# Nanobody design against single-stranded DNA-binding protein

Target, single-stranded DNA-binding protein: MITLKGTVSHLKVLKLSNSPLVYFQLDNQHCLIAKHSLNFLADVENGMQVIVGGQFNSRNQFVAAKYAVLGKTRIMIDMENFQQSHSIS

Starting nanobody: EVQLVESGGGLVQPGGSLTLSCAASGFTFDDYLMAWYRQAPGKKRELVAGITTGGITHYDDSVKGRFTISRDNAKNSVYLQMNSLRAEDTAVYYCARHDPRSFDPSDDVWGQGTLVTVSS

Here is the predicted structure of the unmutated complex.
């Protein structure tokens, strides 16, 4: 698995479906994502820093299988989960 | 006119080395993904090595550690250094250009190929 990190730009849906094919750049590196791509579109927008993990396909294109948005701290994640659990009580 | 011209193929003994070259013309070379493919008799064409616009390389597992892809943007050329050659590396080797923004295989550009034969 190859890991790439950078700032997202040129985010575009190339093929609409229940698992859309999405194109984006990380700095100047061209990337595709199809696995978890609905989640990717919900979590990611141009200007965000992300790290992706993936592989090159048989057409020499980088295809991401995993992603994480950089800049969220463990404390921020824990507070979001805590607030969601306790705001109902 | 967009052209890719491969050279450097030939007959070589097992364990030997060859360097393949691909001269590109008719397009802005720096903007494209470049790759080497090979096709053995009776087999499908397969990716051997690729190099991105930013210089990131990747290899088929069968050639990893033996082959090295590189590009020289000033010379509009891509190279494949092949070391420790084996009989199973015998194939016609093709240079290819991929548009990083295209998902249509018909937009790929191919050279005519150069034959590599590994035989004692």
């Amino acid at each position: 698995m190859i890991t790439l990190k950078g700032t997202v730009s040129h985010l575009k849906v190339l093929k609409l479906s229940n698992s859309p094919l999405v194109y984006f750049q990380l700095d100047n590196q061209h990337c595709l994502i199809a696995k978890h791509s609905l989640n990717f579109l919900a979590d990611v927008e141009n200007g965000m820093q992300v790290i992706v993990g993936g592989q090159f396909n048989s057409r020499n294109q980088f295809v991401a299988a995993k992603y994480a948005v950089l800049g969220k701290t463990r404390i921020m994640i824990d507070m979001e989960n805590f607030q969601q659990s306790h705001s109902i009580s | 006119e967009v052209q890719l011209v491969e050279s450097g193929g030939g007959l070589v003994q097992p364990g030997g080395s060859l360097t393949l070259s691909c001269a590109a013309s008719g397009f802005t070379f720096d903007d494209y993904l470049m790759a080497w493919y090979r096709q053995a008799p009776g087999k499908k064409r397969e990716l051997v090595a690729g190099i991105t616009t930013g210089g990131i390389t990747h290899y088929d597992d069968s050639v990893k550690g033996r082959f090295t892809i590189s590009r020289d943007n000033a010379k509009n050329s891509v190279y494949l250094q092949m070391n420790s050659l084996r009989a199973e590396d015998t194939a016609v080797y093709y240079c290819a250009r991929h548009d990083p923004r295209s998902f249509d295989p018909s937009d790929d550009v191919w050279g005519q190929g150069t034959l590599v034969t590994v035989s004692s």

All structures and binding changes described here were computed rather than measured.

## The CDR2 loop

The first step was Thr57→Ile in the binder's CDR2 (residues are numbered sequentially along each chain). The starting design had no reliable placement on the target, so Thr57 had no assignable contacts. The mutation was expected to weaken the complex. The variant could not be placed either, leaving no structural explanation, and the starting sequence remained the working design.

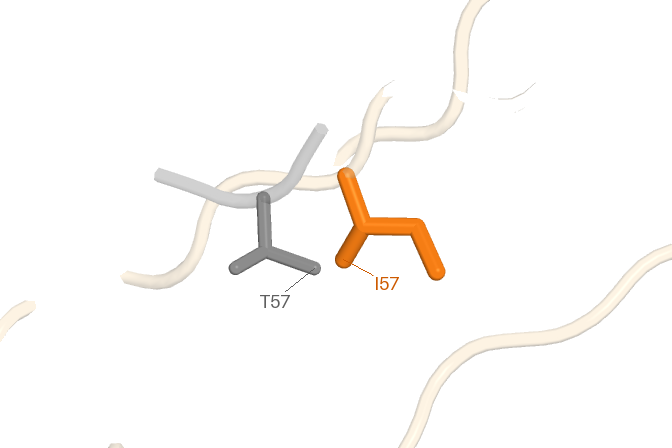
Thr57→Ile, with the old side chain gray and the new one orange; target residues, blue in the close-ups, were too distant to draw here. Throughout, dashed lines are the polar contacts of just the one model drawn; the discussion ignores those that don't recur across predictions.

The next step examined Gly54→Ser, which added a small polar side chain at another CDR2 position without known partners. Predicted binding was essentially unaffected. The binder's placement stayed uncertain, and the mutation was not kept.

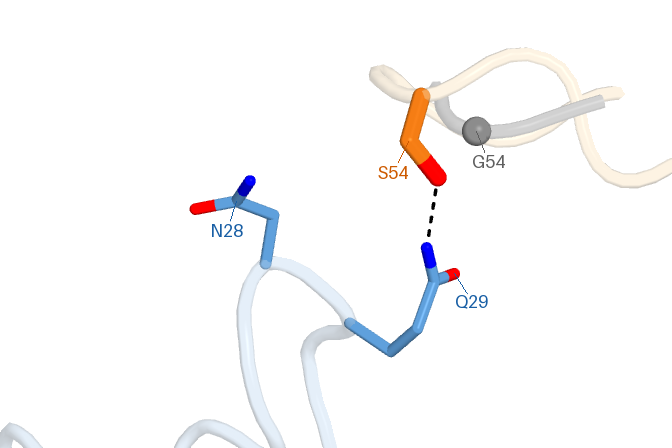
Gly54→Ser, with target Asn28 and Gln29.

## CDR3 and CDR1

His98→Gln exchanged a ring in CDR3, also without assignable contacts, for a flexible amide. In terms of predicted binding, it made the binder superior to the working design. The complex could now be modelled with confidence, with Gln98 hydrogen-bonded to the backbone of target Arg59. The amide probably offered a donor in a position the histidine ring could not easily match. Gln98 was carried forward.

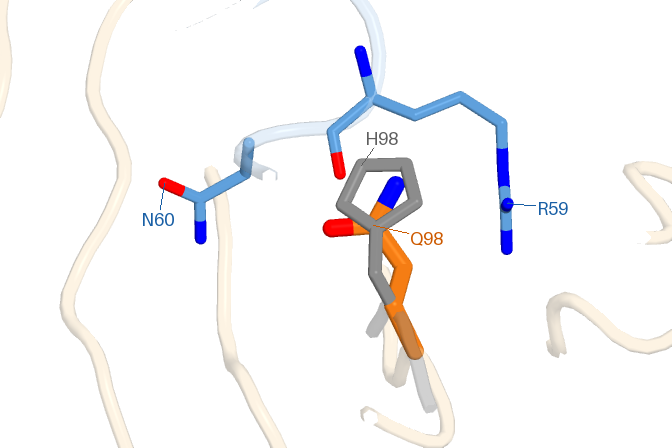
His98→Gln, with target Arg59 and Asn60.

In CDR1, Leu33→Asn replaced a hydrophobic residue that only grazed target Asn60. Weaker binding was computed for this mutation. The binder no longer had a dependable placement, which suggested that leucine helped support the interface at this stage, although its faint contact did not show how. Leu33 stayed.

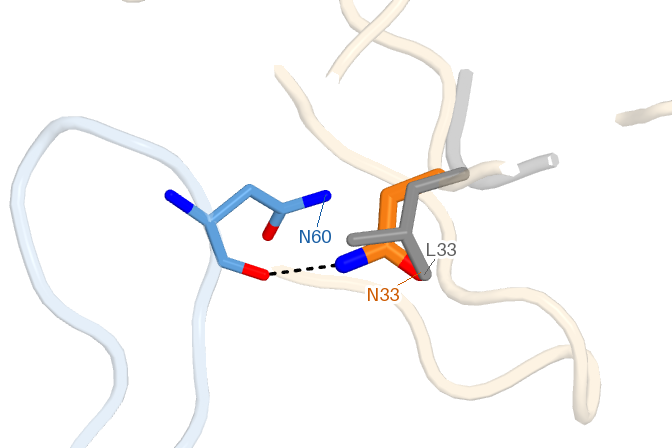
Leu33→Asn, with target Asn60.

Phe103→Tyr added a hydroxyl to a CDR3 ring that rested against target Leu14, Leu32 and Gln61. In the model, this seemed to help binding greatly. Tyr103 lay against target Leu14, Lys15 and Leu21, and contacts appeared elsewhere: binder Leu33 met target Gln61, binder Gln98 packed against target Arg59, and the backbone of binder Asp99 hydrogen-bonded to target Gln61. Tyrosine plausibly suited a patch where leucines bordered a charged residue, since it kept the aromatic face while adding a polar tip. Its shift may have seated the rest of the loop better. Tyr103 joined the working design.

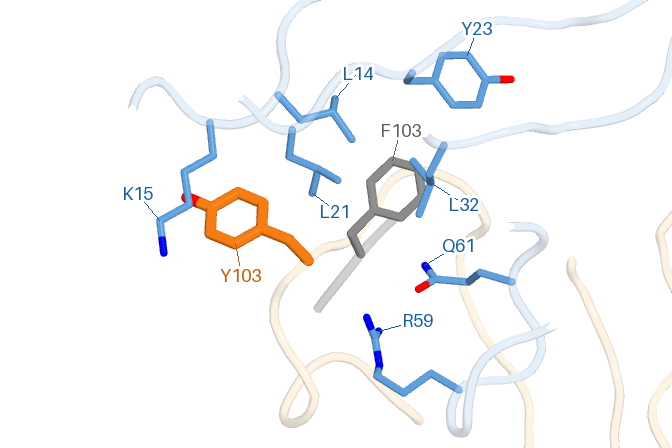
Phe103→Tyr, with target Leu14, Lys15, Leu21, Tyr23, Leu32, Arg59 and Gln61.

## Around target His30, Phe56, Asn60 and Gln61

His58→Asn altered a CDR2 residue that packed against target Phe56 and Asn60 and hydrogen-bonded to the latter. The predicted consequence was weakened binding. Asn58 kept the hydrogen bond and the Phe56 contact but no longer packed against Asn60, which also lost its contact with binder Leu33 and its hydrogen bond with binder Gln98. The smaller amide apparently reproduced histidine's polar role without filling the same space. His58 was retained.

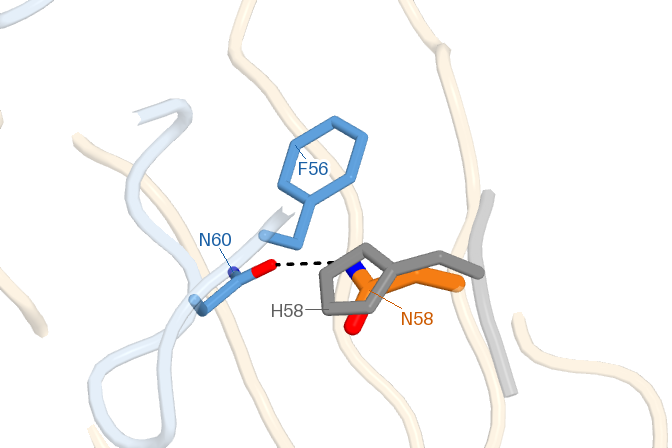
His58→Asn, with target Phe56 and Asn60.

Pro100→Gln put a flexible polar residue in place of the CDR3 proline that sat against target His30. It was expected to weaken the complex severely. No trustworthy arrangement of the two proteins emerged. Proline restricts the backbone, so its removal may have loosened the loop as well as disturbing the His30 contact. The mutation was dropped.

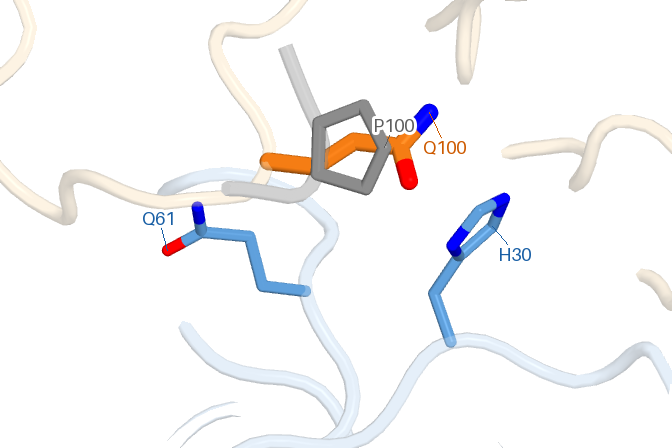
Pro100→Gln, overlaid on the earlier design's pose, with target His30 and Gln61.

The following step examined His58→Tyr, a larger ring at the binder position that touched target Phe56 and Asn60. Modelled binding was greatly diminished. The binder adopted a different pose, with Tyr58 against target Val13 and Leu16. Together with the asparagine result, this suggested that the original site suited histidine's particular size and hydrogen-bonding geometry. The working design was unchanged.

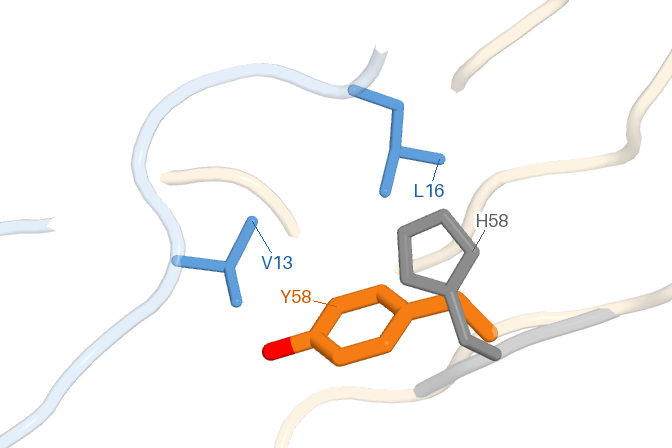
His58→Tyr, with the earlier binder overlaid on the variant's pose beside target Val13 and Leu16.

Leu33→Met lengthened the CDR1 side chain, which by then lay against both Asn60 and Gln61 of the target. For predicted binding, it made the binder far inferior to the working design. The variant could not be positioned reliably. Hydrophobicity alone was evidently not enough here, and the longer, more flexible methionine may have fitted poorly where a compact branched residue had sat. Leucine was kept.

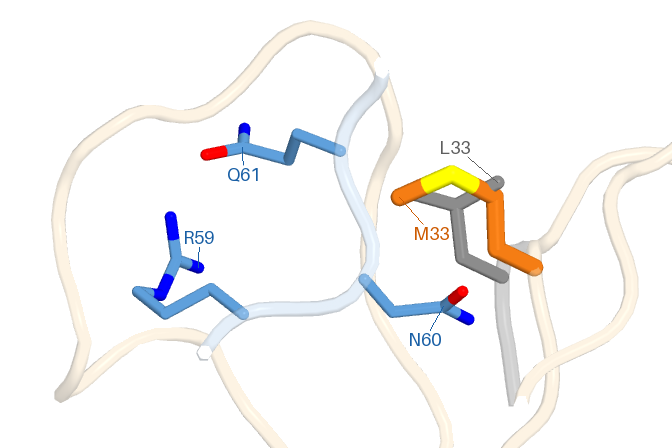
Leu33→Met, with target Arg59, Asn60 and Gln61.

Asp99→Ile removed a charge from a CDR3 residue whose backbone hydrogen-bonded to target Gln61. Much weaker binding was computed. The complex lost its well-defined geometry, a result that a backbone contact alone did not explain. Isoleucine, hydrophobic and branched close to the main chain, may have disfavored the loop shape that presented this bond. Asp99 remained.

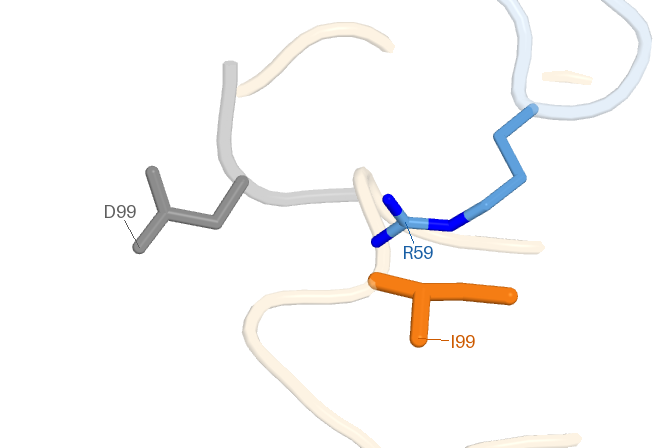
Asp99→Ile, overlaid on the earlier design's pose, with target Arg59.

Pro100→Val placed a small hydrophobic residue at the binder's contact with target His30. In the prediction, it seemed to hurt binding badly. As with glutamine, the binder had no convincing placement. Since neither a polar nor a nonpolar replacement served, proline's ring and backbone constraint were probably what mattered, and it stayed in the working design.

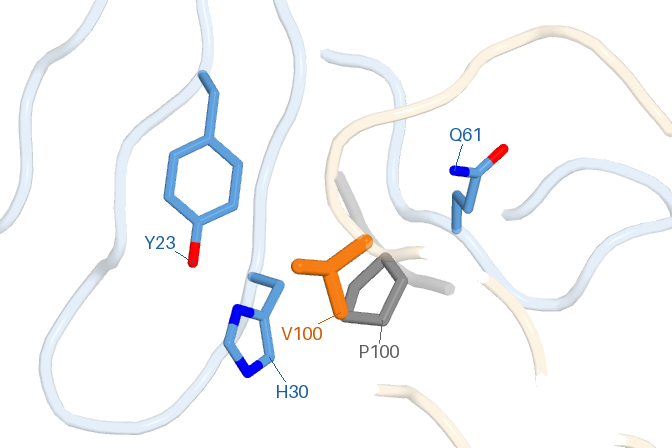
Pro100→Val, with target Tyr23, His30 and Gln61.

## Around target Arg59 and Asn60

Ile51→Leu moved a side-chain branch in a CDR2 residue that made only glancing contact with target Asn60. The computed consequence was weakened binding. Leu51 touched Asn60 just as lightly, but the backbone of binder Gly54 gained a hydrogen bond to target Gln29, while binder Ser102 lost one to target Arg59. The effect was probably indirect, with altered packing inside the nanobody shifting its loops. The mutation was not adopted.

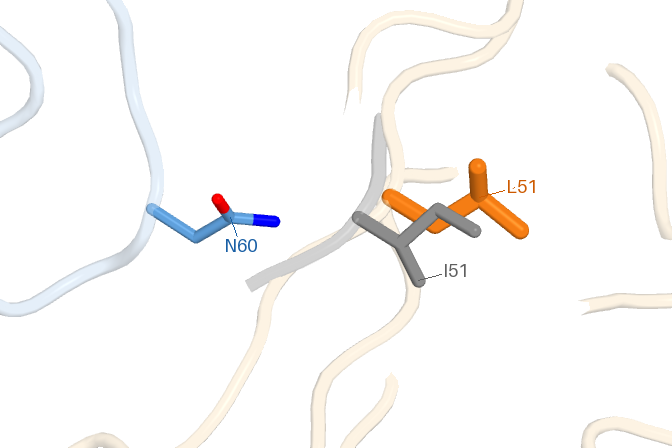
Ile51→Leu, with target Asn60.

Asp104→Tyr put a bulky aromatic residue at a CDR3 position whose backbone hydrogen-bonded to target Arg59. This was expected to weaken the complex considerably. The binder moved to another pose, in which the Tyr104 backbone bonded to target Lys15 instead. Losing a negative charge near the arginine, adding bulk, or both could have disfavored the earlier arrangement. Asp104 was retained.

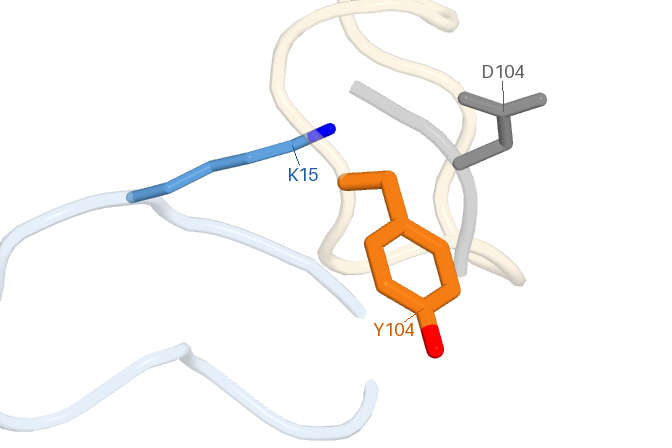
Asp104→Tyr, with the earlier binder overlaid on the variant's pose beside target Lys15.

Next examined was Gln98→Asn, which shortened the CDR3 amide that lay against target Arg59 and hydrogen-bonded to target Asn60. Predicted binding was enhanced. Asn98 kept both interactions, packed against Asn60 as well, and made a hydrogen bond to the Arg59 backbone, as glutamine had when first introduced. With one methylene fewer, the amide seemed able to engage both residues at once, perhaps with less flexibility to lose. Asn98 was carried forward.

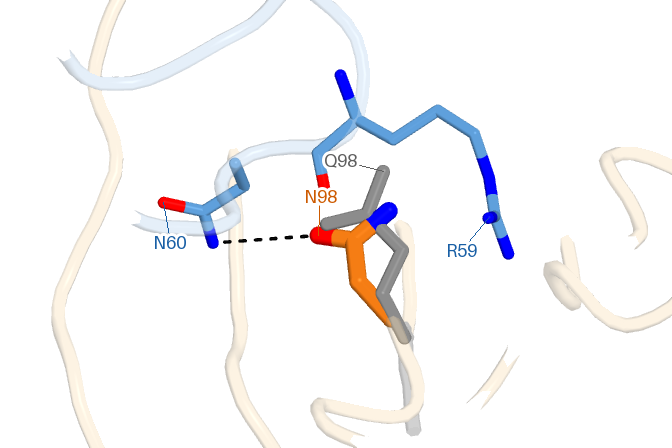
Gln98→Asn, with target Arg59 and Asn60.

Leu33→Asn was then tried again, now in a binder carrying Asn98 and Tyr103, where the leucine rested on target Asn60 and Gln61. In terms of predicted binding, it left the binder roughly on par with the working design. Asn33 hydrogen-bonded to the backbone of target Asn60, while the bonds from binder Arg101 to target Tyr23 and from binder Ser102 to target Arg59 disappeared. Gain and losses may have cancelled. The same mutation had been unfavorable earlier, so its cost apparently depended on the surrounding interface. Leu33 stayed.

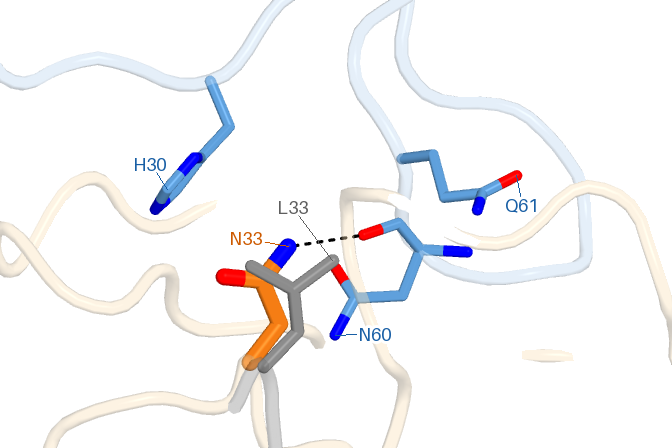
Leu33→Asn, with target His30, Asn60 and Gln61.

## The target's Leu14, Lys15 and Leu21 patch

Tyr103→Leu substituted an aliphatic side chain for the CDR3 ring that covered target Leu14, Lys15 and Leu21. Weaker binding was computed for it. Leu103 reached only Leu21, which suggested that spanning this patch took a broad ring as well as hydrophobic character. Tyr103 was kept.

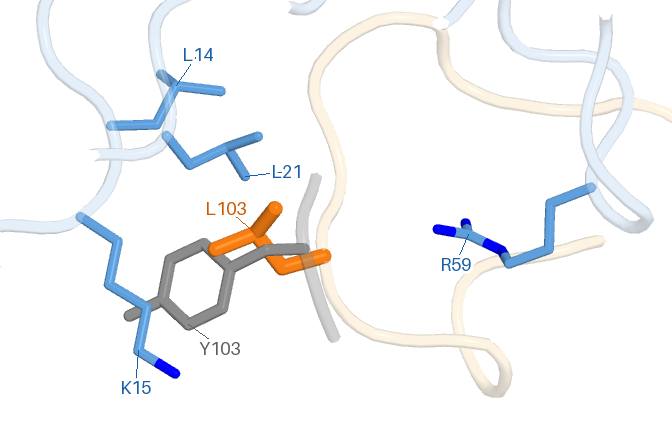
Tyr103→Leu, with target Leu14, Lys15, Leu21 and Arg59.

## The whole interface

The best design overall differed from the start by His98→Asn, reached by way of glutamine, and Phe103→Tyr. It was predicted to bind far better than the starting nanobody, through a confidently modelled interface.

Final nanobody: EVQLVESGGGLVQPGGSLTLSCAASGFTFDDYLMAWYRQAPGKKRELVAGITTGGITHYDDSVKGRFTISRDNAKNSVYLQMNSLRAEDTAVYYCARNDPRSYDPSDDVWGQGTLVTVSS

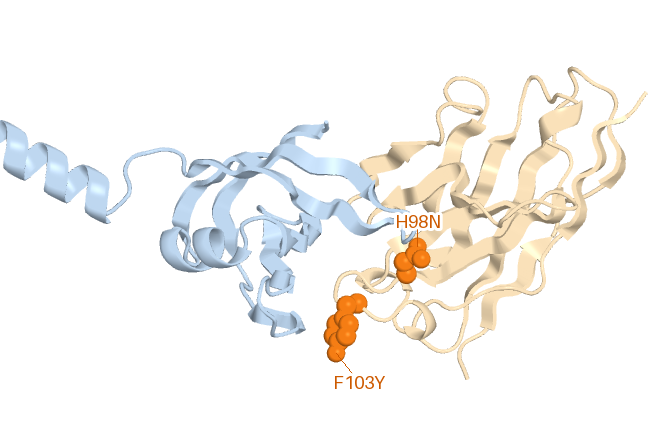
The final complex, with the target pale blue, the binder pale orange and the changed side chains, Asn98 and Tyr103, as orange spheres.

The predictions favored a binder whose CDR3 gripped the target's Arg59, Asn60 and Gln61 stretch. A short amide at binder position 98 served best, hydrogen-bonding to Asn60 and the Arg59 backbone. Binder Asp99, Ser102 and Asp104 supplied backbone hydrogen bonds to this stretch, while Pro105 packed against target Arg59 and Asp108 formed a salt bridge with it. Nearby, the preferred binder residues were tyrosine at 103, across the target's leucine patch, and proline at 100, against target His30. Binder Arg101 engaged target Tyr23, though like Ser102, Pro105 and Asp108 it was never varied.

Outside CDR3, the predictions favored histidine at binder position 58, against target Phe56 and Asn60, and a compact residue at 33, where asparagine matched leucine only once Asn98 and Tyr103 were present. Untested supporting contacts came from binder Met34, Ala35 and framework Tyr37 near target Ser58 and Asn60, and from binder Thr52, Thr53 and Ile56 near target Gln29, His30 and Phe56.

The mutations most strongly disfavored in the model were replacing Pro100, putting large hydrophobic or aromatic residues in place of Asp99 or Asp104, and lengthening the side chain at 33 or 58. Smaller residues at 58 or 103 also lowered predicted binding, as did Thr57→Ile in the starting design and even the conservative Ile51→Leu.